# A nanobody against a DUF222 domain-containing protein

The surface this nanobody covers consists of a helix, a loop and a strand of its target, a DUF222 domain-containing protein from Actinophytocola, with other helices and loops at the rim. It mixes charged side chains, hydrophobic ones and exposed backbone. All structures and changes in binding here come from prediction, not from laboratory measurement.

Target sequence: MSHELSSAELRAITLSDDPTRRYRVDATLEIVVHDLDALRAAARRAFDHGRFRSEQERRAAWAAIENHPDRLLSQAMDFARLTEDIPGIIGQAAQWTVRRSDAA

Starting nanobody: QVQLQESGGGLVQAGSSLRLACAATGSISRNIGMGWYRQAPGKQRGMVAIIKRSGDTHYADSVKGRFTISRDNAKNTVYLQMNSLKPEDTATYYCHALQAYNFGNSAEAIDYWGQGTQVTVSS

The predicted pose of the binder on its target:
């Protein structure tokens, strides 16, 4: 009958048809890692929700990050939590880059 | 990763009330929001109400004042109280969960849907 719309298209149509209600936020955070083991555990919890083609791929992906604080921090970022407490908004996507601070 | 199971639909007279429930199983820790959408025959699926874990809500204009969404975060369940039902509310009601999926240095919202529950309001 009708063409099938993706779930994201349905959401976009029904949340707002006003393009002035869509915003991109650019921000810079300065972070100190004061407990690497706690960060690694948090990153592991986030990592376990990921999808991999095989267990070999999964193990290799974890090995690539588990001893790199910048990669652990990147993995531990929780997009759902970033917008949870701001009334009136729904997060759609996020992108971030973790770099060593120049002050180091 | 999330499964959604609706309940509470049925056939009722105009002016009646119904309460829909949607239980979520699986990993809900990355939930951006949950809600209800509906689809009548020949129409596109449309938002009815959404609710974030914080309790923040948003409603379609056609249901404001009549429908109330709530959630019990401990039970991972969302409810839709539908009062003063009208024949125009007749539709299949779908539970929806919006979940974050992280790609290491980015994330996107991913939609999950229930199978739907029928609500029919006769005059």
């Amino acid at each position: 009958m009708s063409h099938e719309l993706s779930s994201a298209e349905l959401r976009a149509i029904t949340l707002s048809d006003d393009p002035t209600r869509r915003y991109r936020v650019d921000a810079t955070l300065e972070i100190v890692v004061h407990d690497l083991d706690a960060l690694r555990a948090a990153a592991r919890r986030a990592f376990d929700h990921g999808r991999f083609r095989s267990e070999q791929e999964r193990r290799a992906a974890w090995a690539a990050i588990e001893n790199h604080p910048d990669r652990l921090l990147s993995q531990a970022m929780d997009f759902a939590r970033l917008t949870e407490d701001i009334p009136g908004i729904i997060g759609q996507a996020a992108q971030w880059t973790v770099r060593r601070s120049d002050a180091a | 990763q999330v499964q959604l199971q609706e309940s509470g639909g049925g056939l009722v007279q105009a002016g009646s009330s119904l309460r829909l429930a949607c239980a979520a199983t699986g990993s809900i820790s990355r939930n951006i929001g949950m809600g209800w959408y509906r689809q009548a025959p020949g129409k596109q699926r449309g938002m009815v109400a959404i609710i974030k874990r914080s309790g923040d809500t948003h409603y379609a204009d056609s249901v404001k004042g009549r429908f109330t969404i709530s959630r019990d975060n401990a039970k991972n369940t969302v409810y839709l109280q539908m009062n003063s039902l009208k024949p125009e509310d007749t539709a299949t009601y779908y539970c929806h969960a919006l979940q974050a999926y992280n790609f290491g240095n980015s994330a996107e919202a991913i939609d999950y849907w229930g199978q739907g529950t029928q609500v029919t309001v006769s005059s």

Numbering is sequential along each chain and follows no antibody scheme. Initially, the binder's CDR1 lies near the target's H49 and D78–A80, CDR2 meets target T83–I90, and CDR3 runs alongside target Q92–W96. Each candidate makes replacements in the binder and is compared with the parent, the best design so far.

## The near side of CDR3 and the edge of CDR2

Candidate 1 combines L98→G and Y101→G, and the modelled interaction gets much weaker. In the parent, these CDR3 residues rest against the target's R11 and R51, respectively. The candidate has no reliable placement, so we can only infer that lost side chains or a floppier loop are responsible.

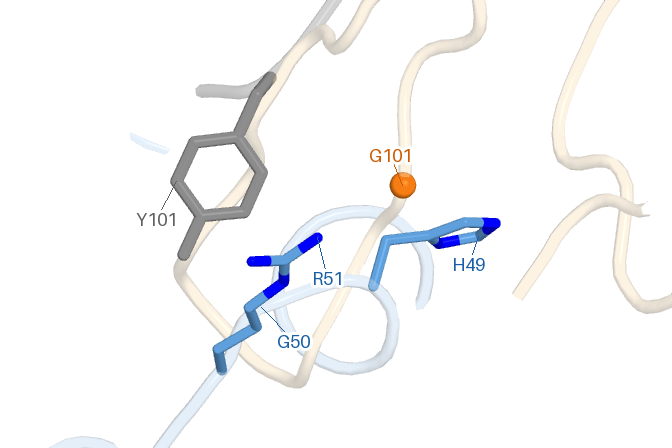
Y101→G, laid onto the parent's pose near target H49, G50 and R51, with the old side chain gray, the new orange and target residues blue. The close-ups each come from a single predicted structure, whose polar contacts are dashed; only those that persist from model to model count as bonds in the text.

With L98→M, Y101→F and N102→S, the modelled interaction holds level. Methionine keeps target R11 and also reaches I90. Phenylalanine lets go of target R51, and serine loses asparagine's hydrogen bond to the target's M77 backbone. The binder's Q1 and R30 take over those partners, perhaps compensating.

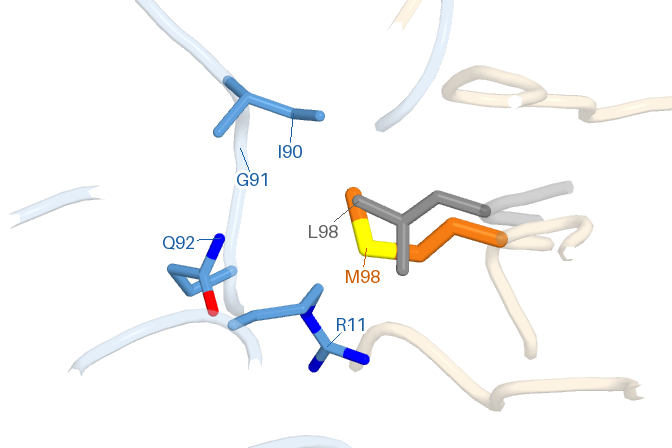
L98→M beside target R11 and I90–Q92.

Next come N31→S in CDR1 and D56→Y in CDR2, leaving the modelled interaction about the same. Binder position 31 hardly engages the target either way. Tyrosine lies against target P87 and G88, giving up aspartate's hydrogen bond to the G88 backbone. The parent stays.

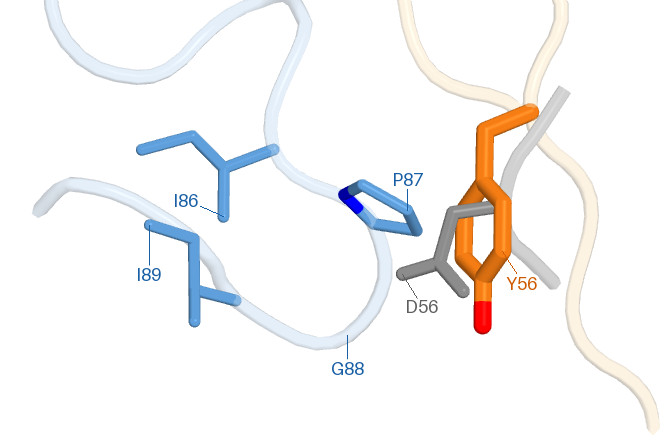
D56→Y at the target's I86–I89 loop.

Candidate 4 carries L98→M, Y101→P and S106→T, with no real change in the modelled interaction. Methionine preserves the contact with target R11, and threonine the one with Q95. Proline leaves target R51, suggesting that the tyrosine is dispensable.

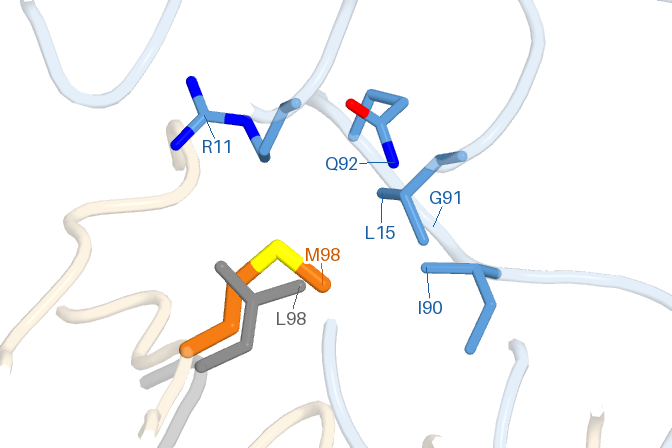
L98→M near target R11, L15 and I90–Q92.

S54→T and D56→E, both in CDR2, make the modelled interaction stronger. Threonine stays against target E84 but loses serine's hydrogen bond to its backbone. Glutamate, like the shorter aspartate, touches target P87 and bonds to the G88 backbone. The contacts do not explain the gain. Both replacements enter the parent.

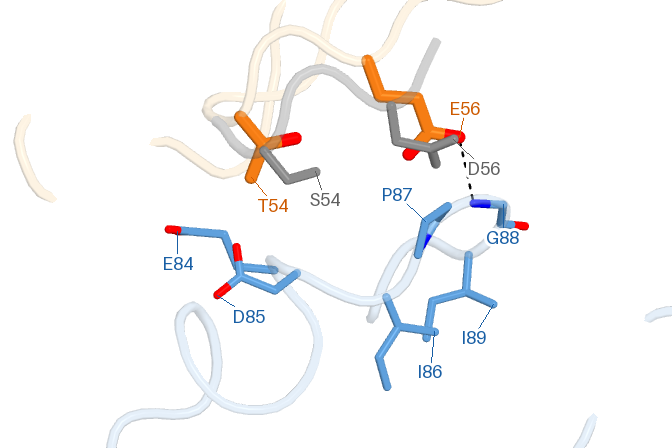
S54→T and D56→E along target E84–I89.

## CDR1 and the strand beside CDR3

When S29→Y and G33→V are made in CDR1, the modelled interaction gets stronger. Serine only grazed target H49, whereas tyrosine rests against it. Valine reaches target I90, where glycine had no lasting contact. Either larger side chain may help by burying more surface, and both are carried forward.

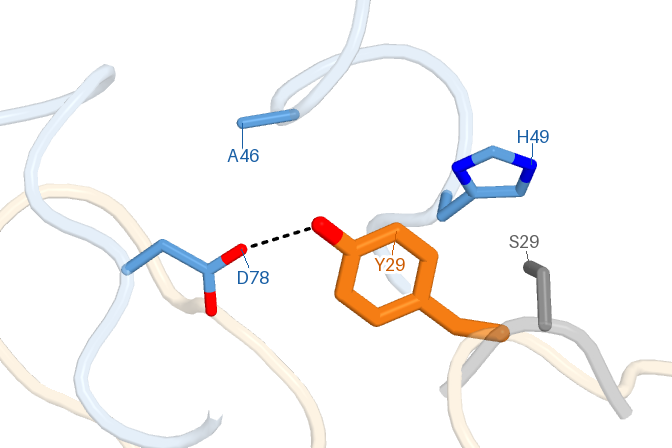
S29→Y near target A46, H49 and D78.

Candidate 7 pairs R30→Y with A107→F, and the modelled interaction is essentially unchanged. Tyrosine trades a salt bridge to target E84 for a hydrogen bond and removes a positive charge beside target R81. In CDR3, alanine touched target F79 and W96, while phenylalanine spreads over F79, A80 and G91–A94. Extra contact does not guarantee a gain, and neither replacement is kept.

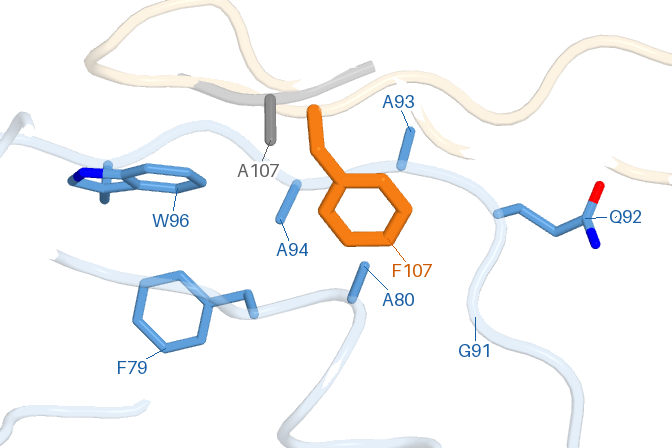
A107→F among target F79, A80, G91–A94 and W96.

Combining A107→F with A109→T strengthens the modelled interaction. The ring covers the same patch, and the binder settles into a somewhat different position. Threonine retains alanine's backbone pairing with target Q92 and adds a side-chain hydrogen bond to that backbone. Either this bond or the retained binder R30 could explain the difference from candidate 7. This becomes the parent.

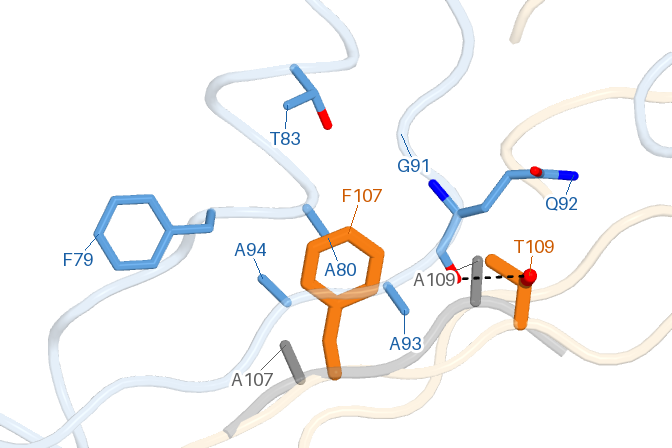
A107→F and A109→T against target F79, A80, T83 and G91–A94.

## The middle of CDR3

The modelled interaction gets weaker with A100→Y and N105→G. Tyrosine leans on target A80, which alanine only brushed. Glycine keeps the backbone bond to target W96 and adds one to S74. These contacts do not account for the loss, though glycine may make the loop costlier to order.

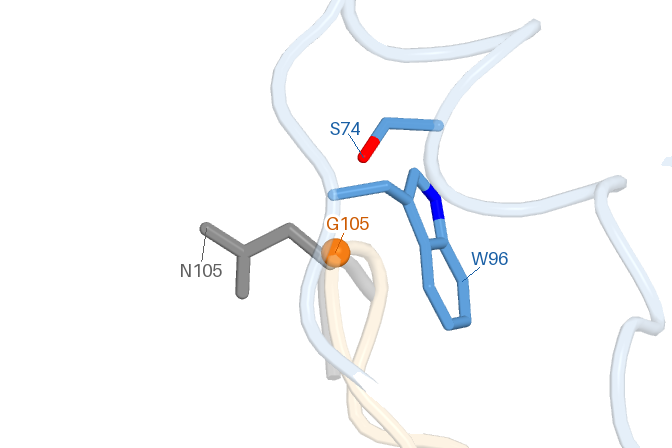
N105→G beside target S74 and W96.

Candidate 10 joins H58→F in CDR2 to N105→G and gives a weaker modelled interaction. Neither residue at binder position 58 holds the target, while glycine again bonds to target S74 and W96. Suspicion therefore falls on the glycine, although it is never tested alone.

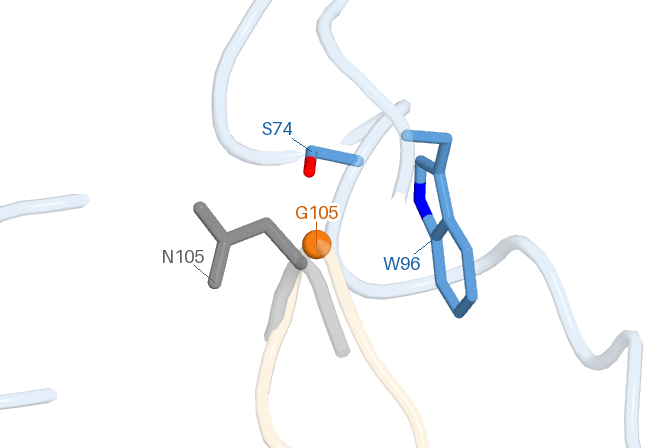
N105→G with target S74 and W96.

N102→Y together with G104→D weakens the modelled interaction. Tyrosine hydrogen-bonds to target D78 and the A80 backbone, both of which asparagine only skimmed. Aspartate, however, loses glycine's backbone bonds to target S74 and Q75. The turn may need a shape that glycine adopts most easily.

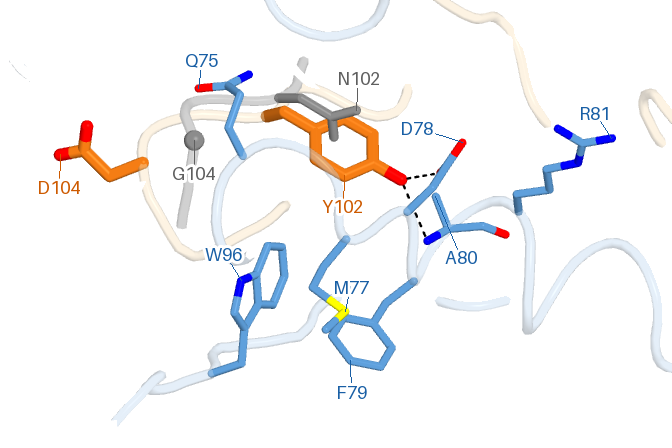
N102→Y and G104→D near target Q75, M77–R81 and W96.

## Around the target's F79 and E84

For V33→T and F107→L, the modelled interaction gets weaker. Threonine still touches target I90, but brings a polar group to a hydrophobic partner. Leucine picks up target W96 while losing the ring's contacts with F79, G91 and Q92, and the binder's T109 loses its backbone pairing with target Q92. Either replacement could contribute.

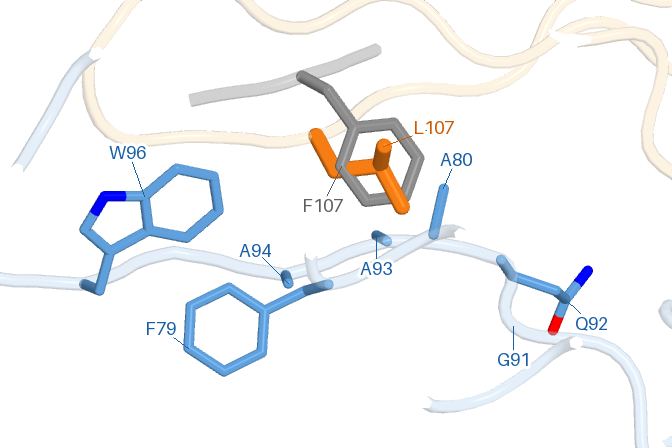
F107→L beside target F79, A80, G91–A94 and W96.

Candidate 13, with N105→G and F107→I, has a much weaker modelled interaction. Glycine keeps the backbone bond to target W96. Isoleucine gives up target F79 and G91–A93, and the pairing of binder T109 with target Q92 goes again. A branched aliphatic side chain seems a poor substitute for the flat ring.

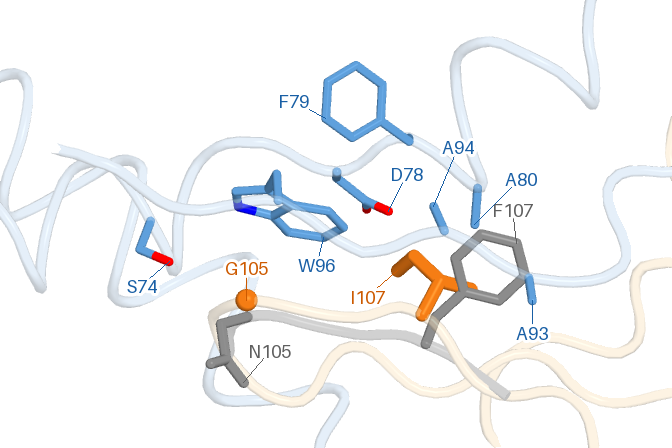
F107→I and N105→G near target S74, D78–A80, A93, A94 and W96.

A100→Y, N102→E and N105→G leave the modelled interaction weaker. Tyrosine gains a hydrogen bond to the target's A80 backbone, and the bond to target S74 passes from binder G104 to G105. Glutamate puts a negative charge near target D78, so repulsion may add to any cost of the glycine.

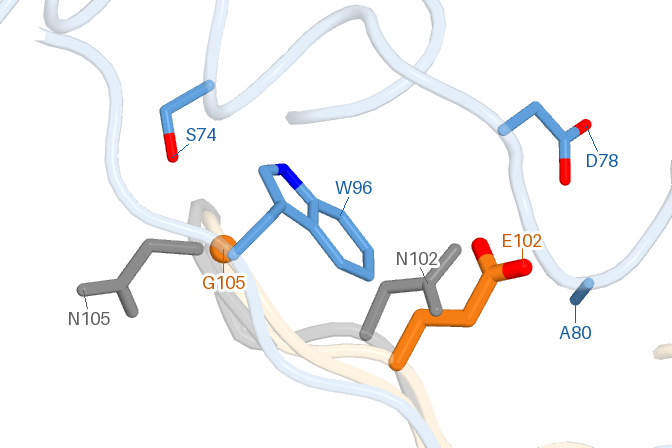
N105→G and N102→E near target S74, D78, A80 and W96.

Under R30→G and T54→S, the modelled interaction barely moves. Glycine abandons arginine's salt bridges to target D78 and E84, and serine only grazes E84. Relief from repulsion by target R81 may offset these losses. The parent is retained.

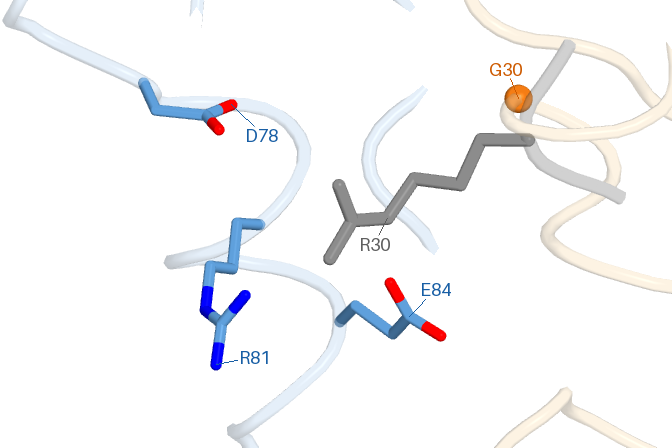
R30→G beside target D78, R81 and E84.

Candidate 16 brings I32→H, I50→M and E108→I, and the modelled interaction gets stronger. Histidine hydrogen-bonds to target E84 and the G91 backbone, where isoleucine made only glancing contact. In CDR2, flexible methionine settles against target L15 and I90. Binder position 108 stays marginal, near target Q92 and A93. The first two replacements offer the likelier explanation, and all three pass into the parent.

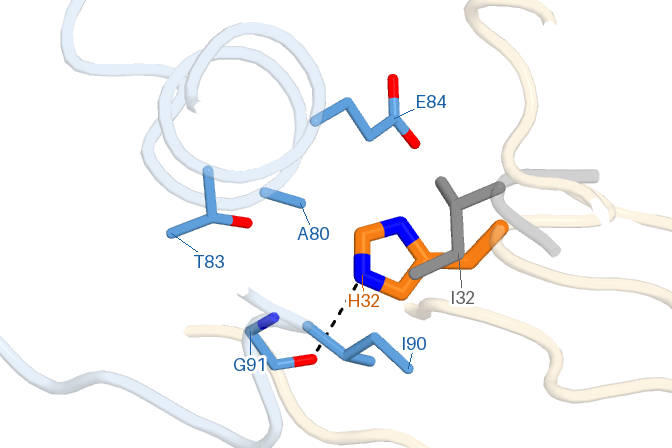
I32→H among target A80, T83, E84, I90 and G91.

With T54→R and F107→Q, the modelled interaction becomes much weaker. Arginine keeps target E84 and forms a salt bridge with D85, but sits near the positive R81. Glutamine leaves the ring's patch to bond with the target's S74 and M77 backbone. The binder repositions, and its backbone pairing at 107 slips from target A94 to W96, plausibly for want of a hydrophobic anchor.

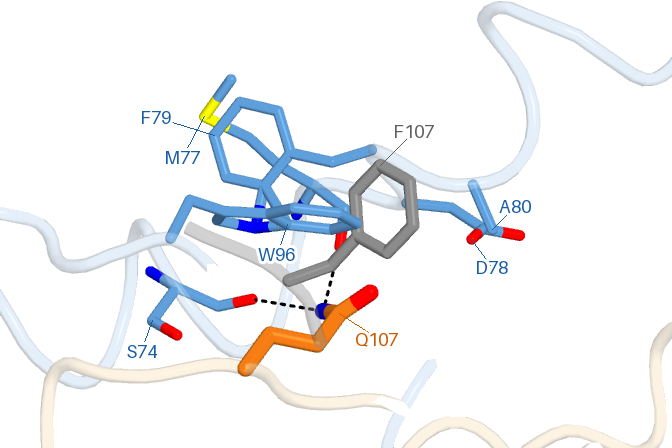
F107→Q near target S74, M77–A80 and W96, with the old binder laid onto the new pose.

R30→G plus F107→L makes the modelled interaction far weaker. The salt bridges to target D78 and E84 disappear, as do the ring's contacts with target F79, G91 and Q92. The binder moves, and its H32 loses the hydrogen bond to target E84. Since R30→G was tolerated in candidate 15, the leucine is the likelier cause, though parent and accompanying replacement differ.

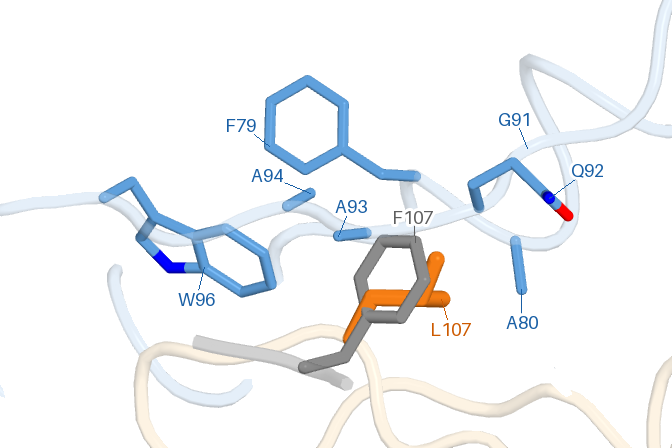
F107→L against target F79, A80, G91–A94 and W96.

## What this target wants

The best design is candidate 16, carrying S29→Y, I32→H, G33→V, I50→M, S54→T, D56→E, A107→F, E108→I and A109→T. Its modelled interaction is much stronger than the starting nanobody's, and the predicted interface is moderately confident.

Final sequence: QVQLQESGGGLVQAGSSLRLACAATGSIYRNHVMGWYRQAPGKQRGMVAMIKRTGETHYADSVKGRFTISRDNAKNTVYLQMNSLKPEDTATYYCHALQAYNFGNSFITIDYWGQGTQVTVSS

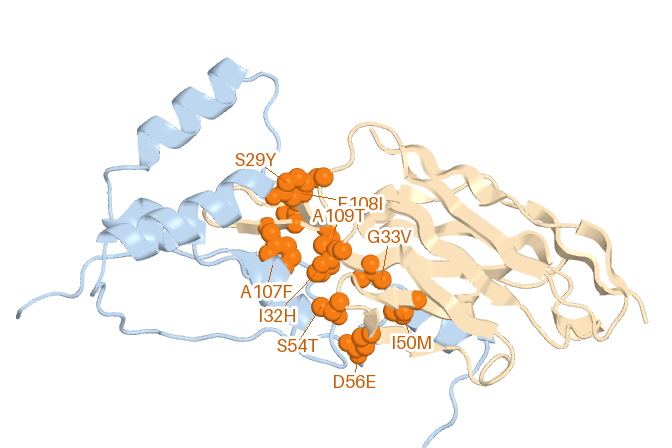
The final complex, with the target pale blue, the binder pale orange and side chains that differ from the start as orange spheres.

The predictions favor a CDR3 that pairs its backbone with target Q92, A94 and W96. They favor an aromatic ring at binder 107, covering target F79, A80 and G91–A94, together with threonine at 109. Target I90 suits hydrophobic partners such as the binder's V33 and M50, while binder Y29 covers the rim at target G50 and R51.

Around target E84, the favored side chains are polar: histidine at binder 32, threonine at 54, and the original K52, which bonds to the backbone of target E84, I86 and I89. Binder E56 holds the neighboring loop at target G88.

Replacements mostly come in groups, so the cautions are inferences. The predictions argue against aliphatic or polar substitutes for the binder's F107, glycine at 105, giving up glycine at 104, an acid at 102 facing target D78, and reducing binder positions 98 and 101 to glycine together.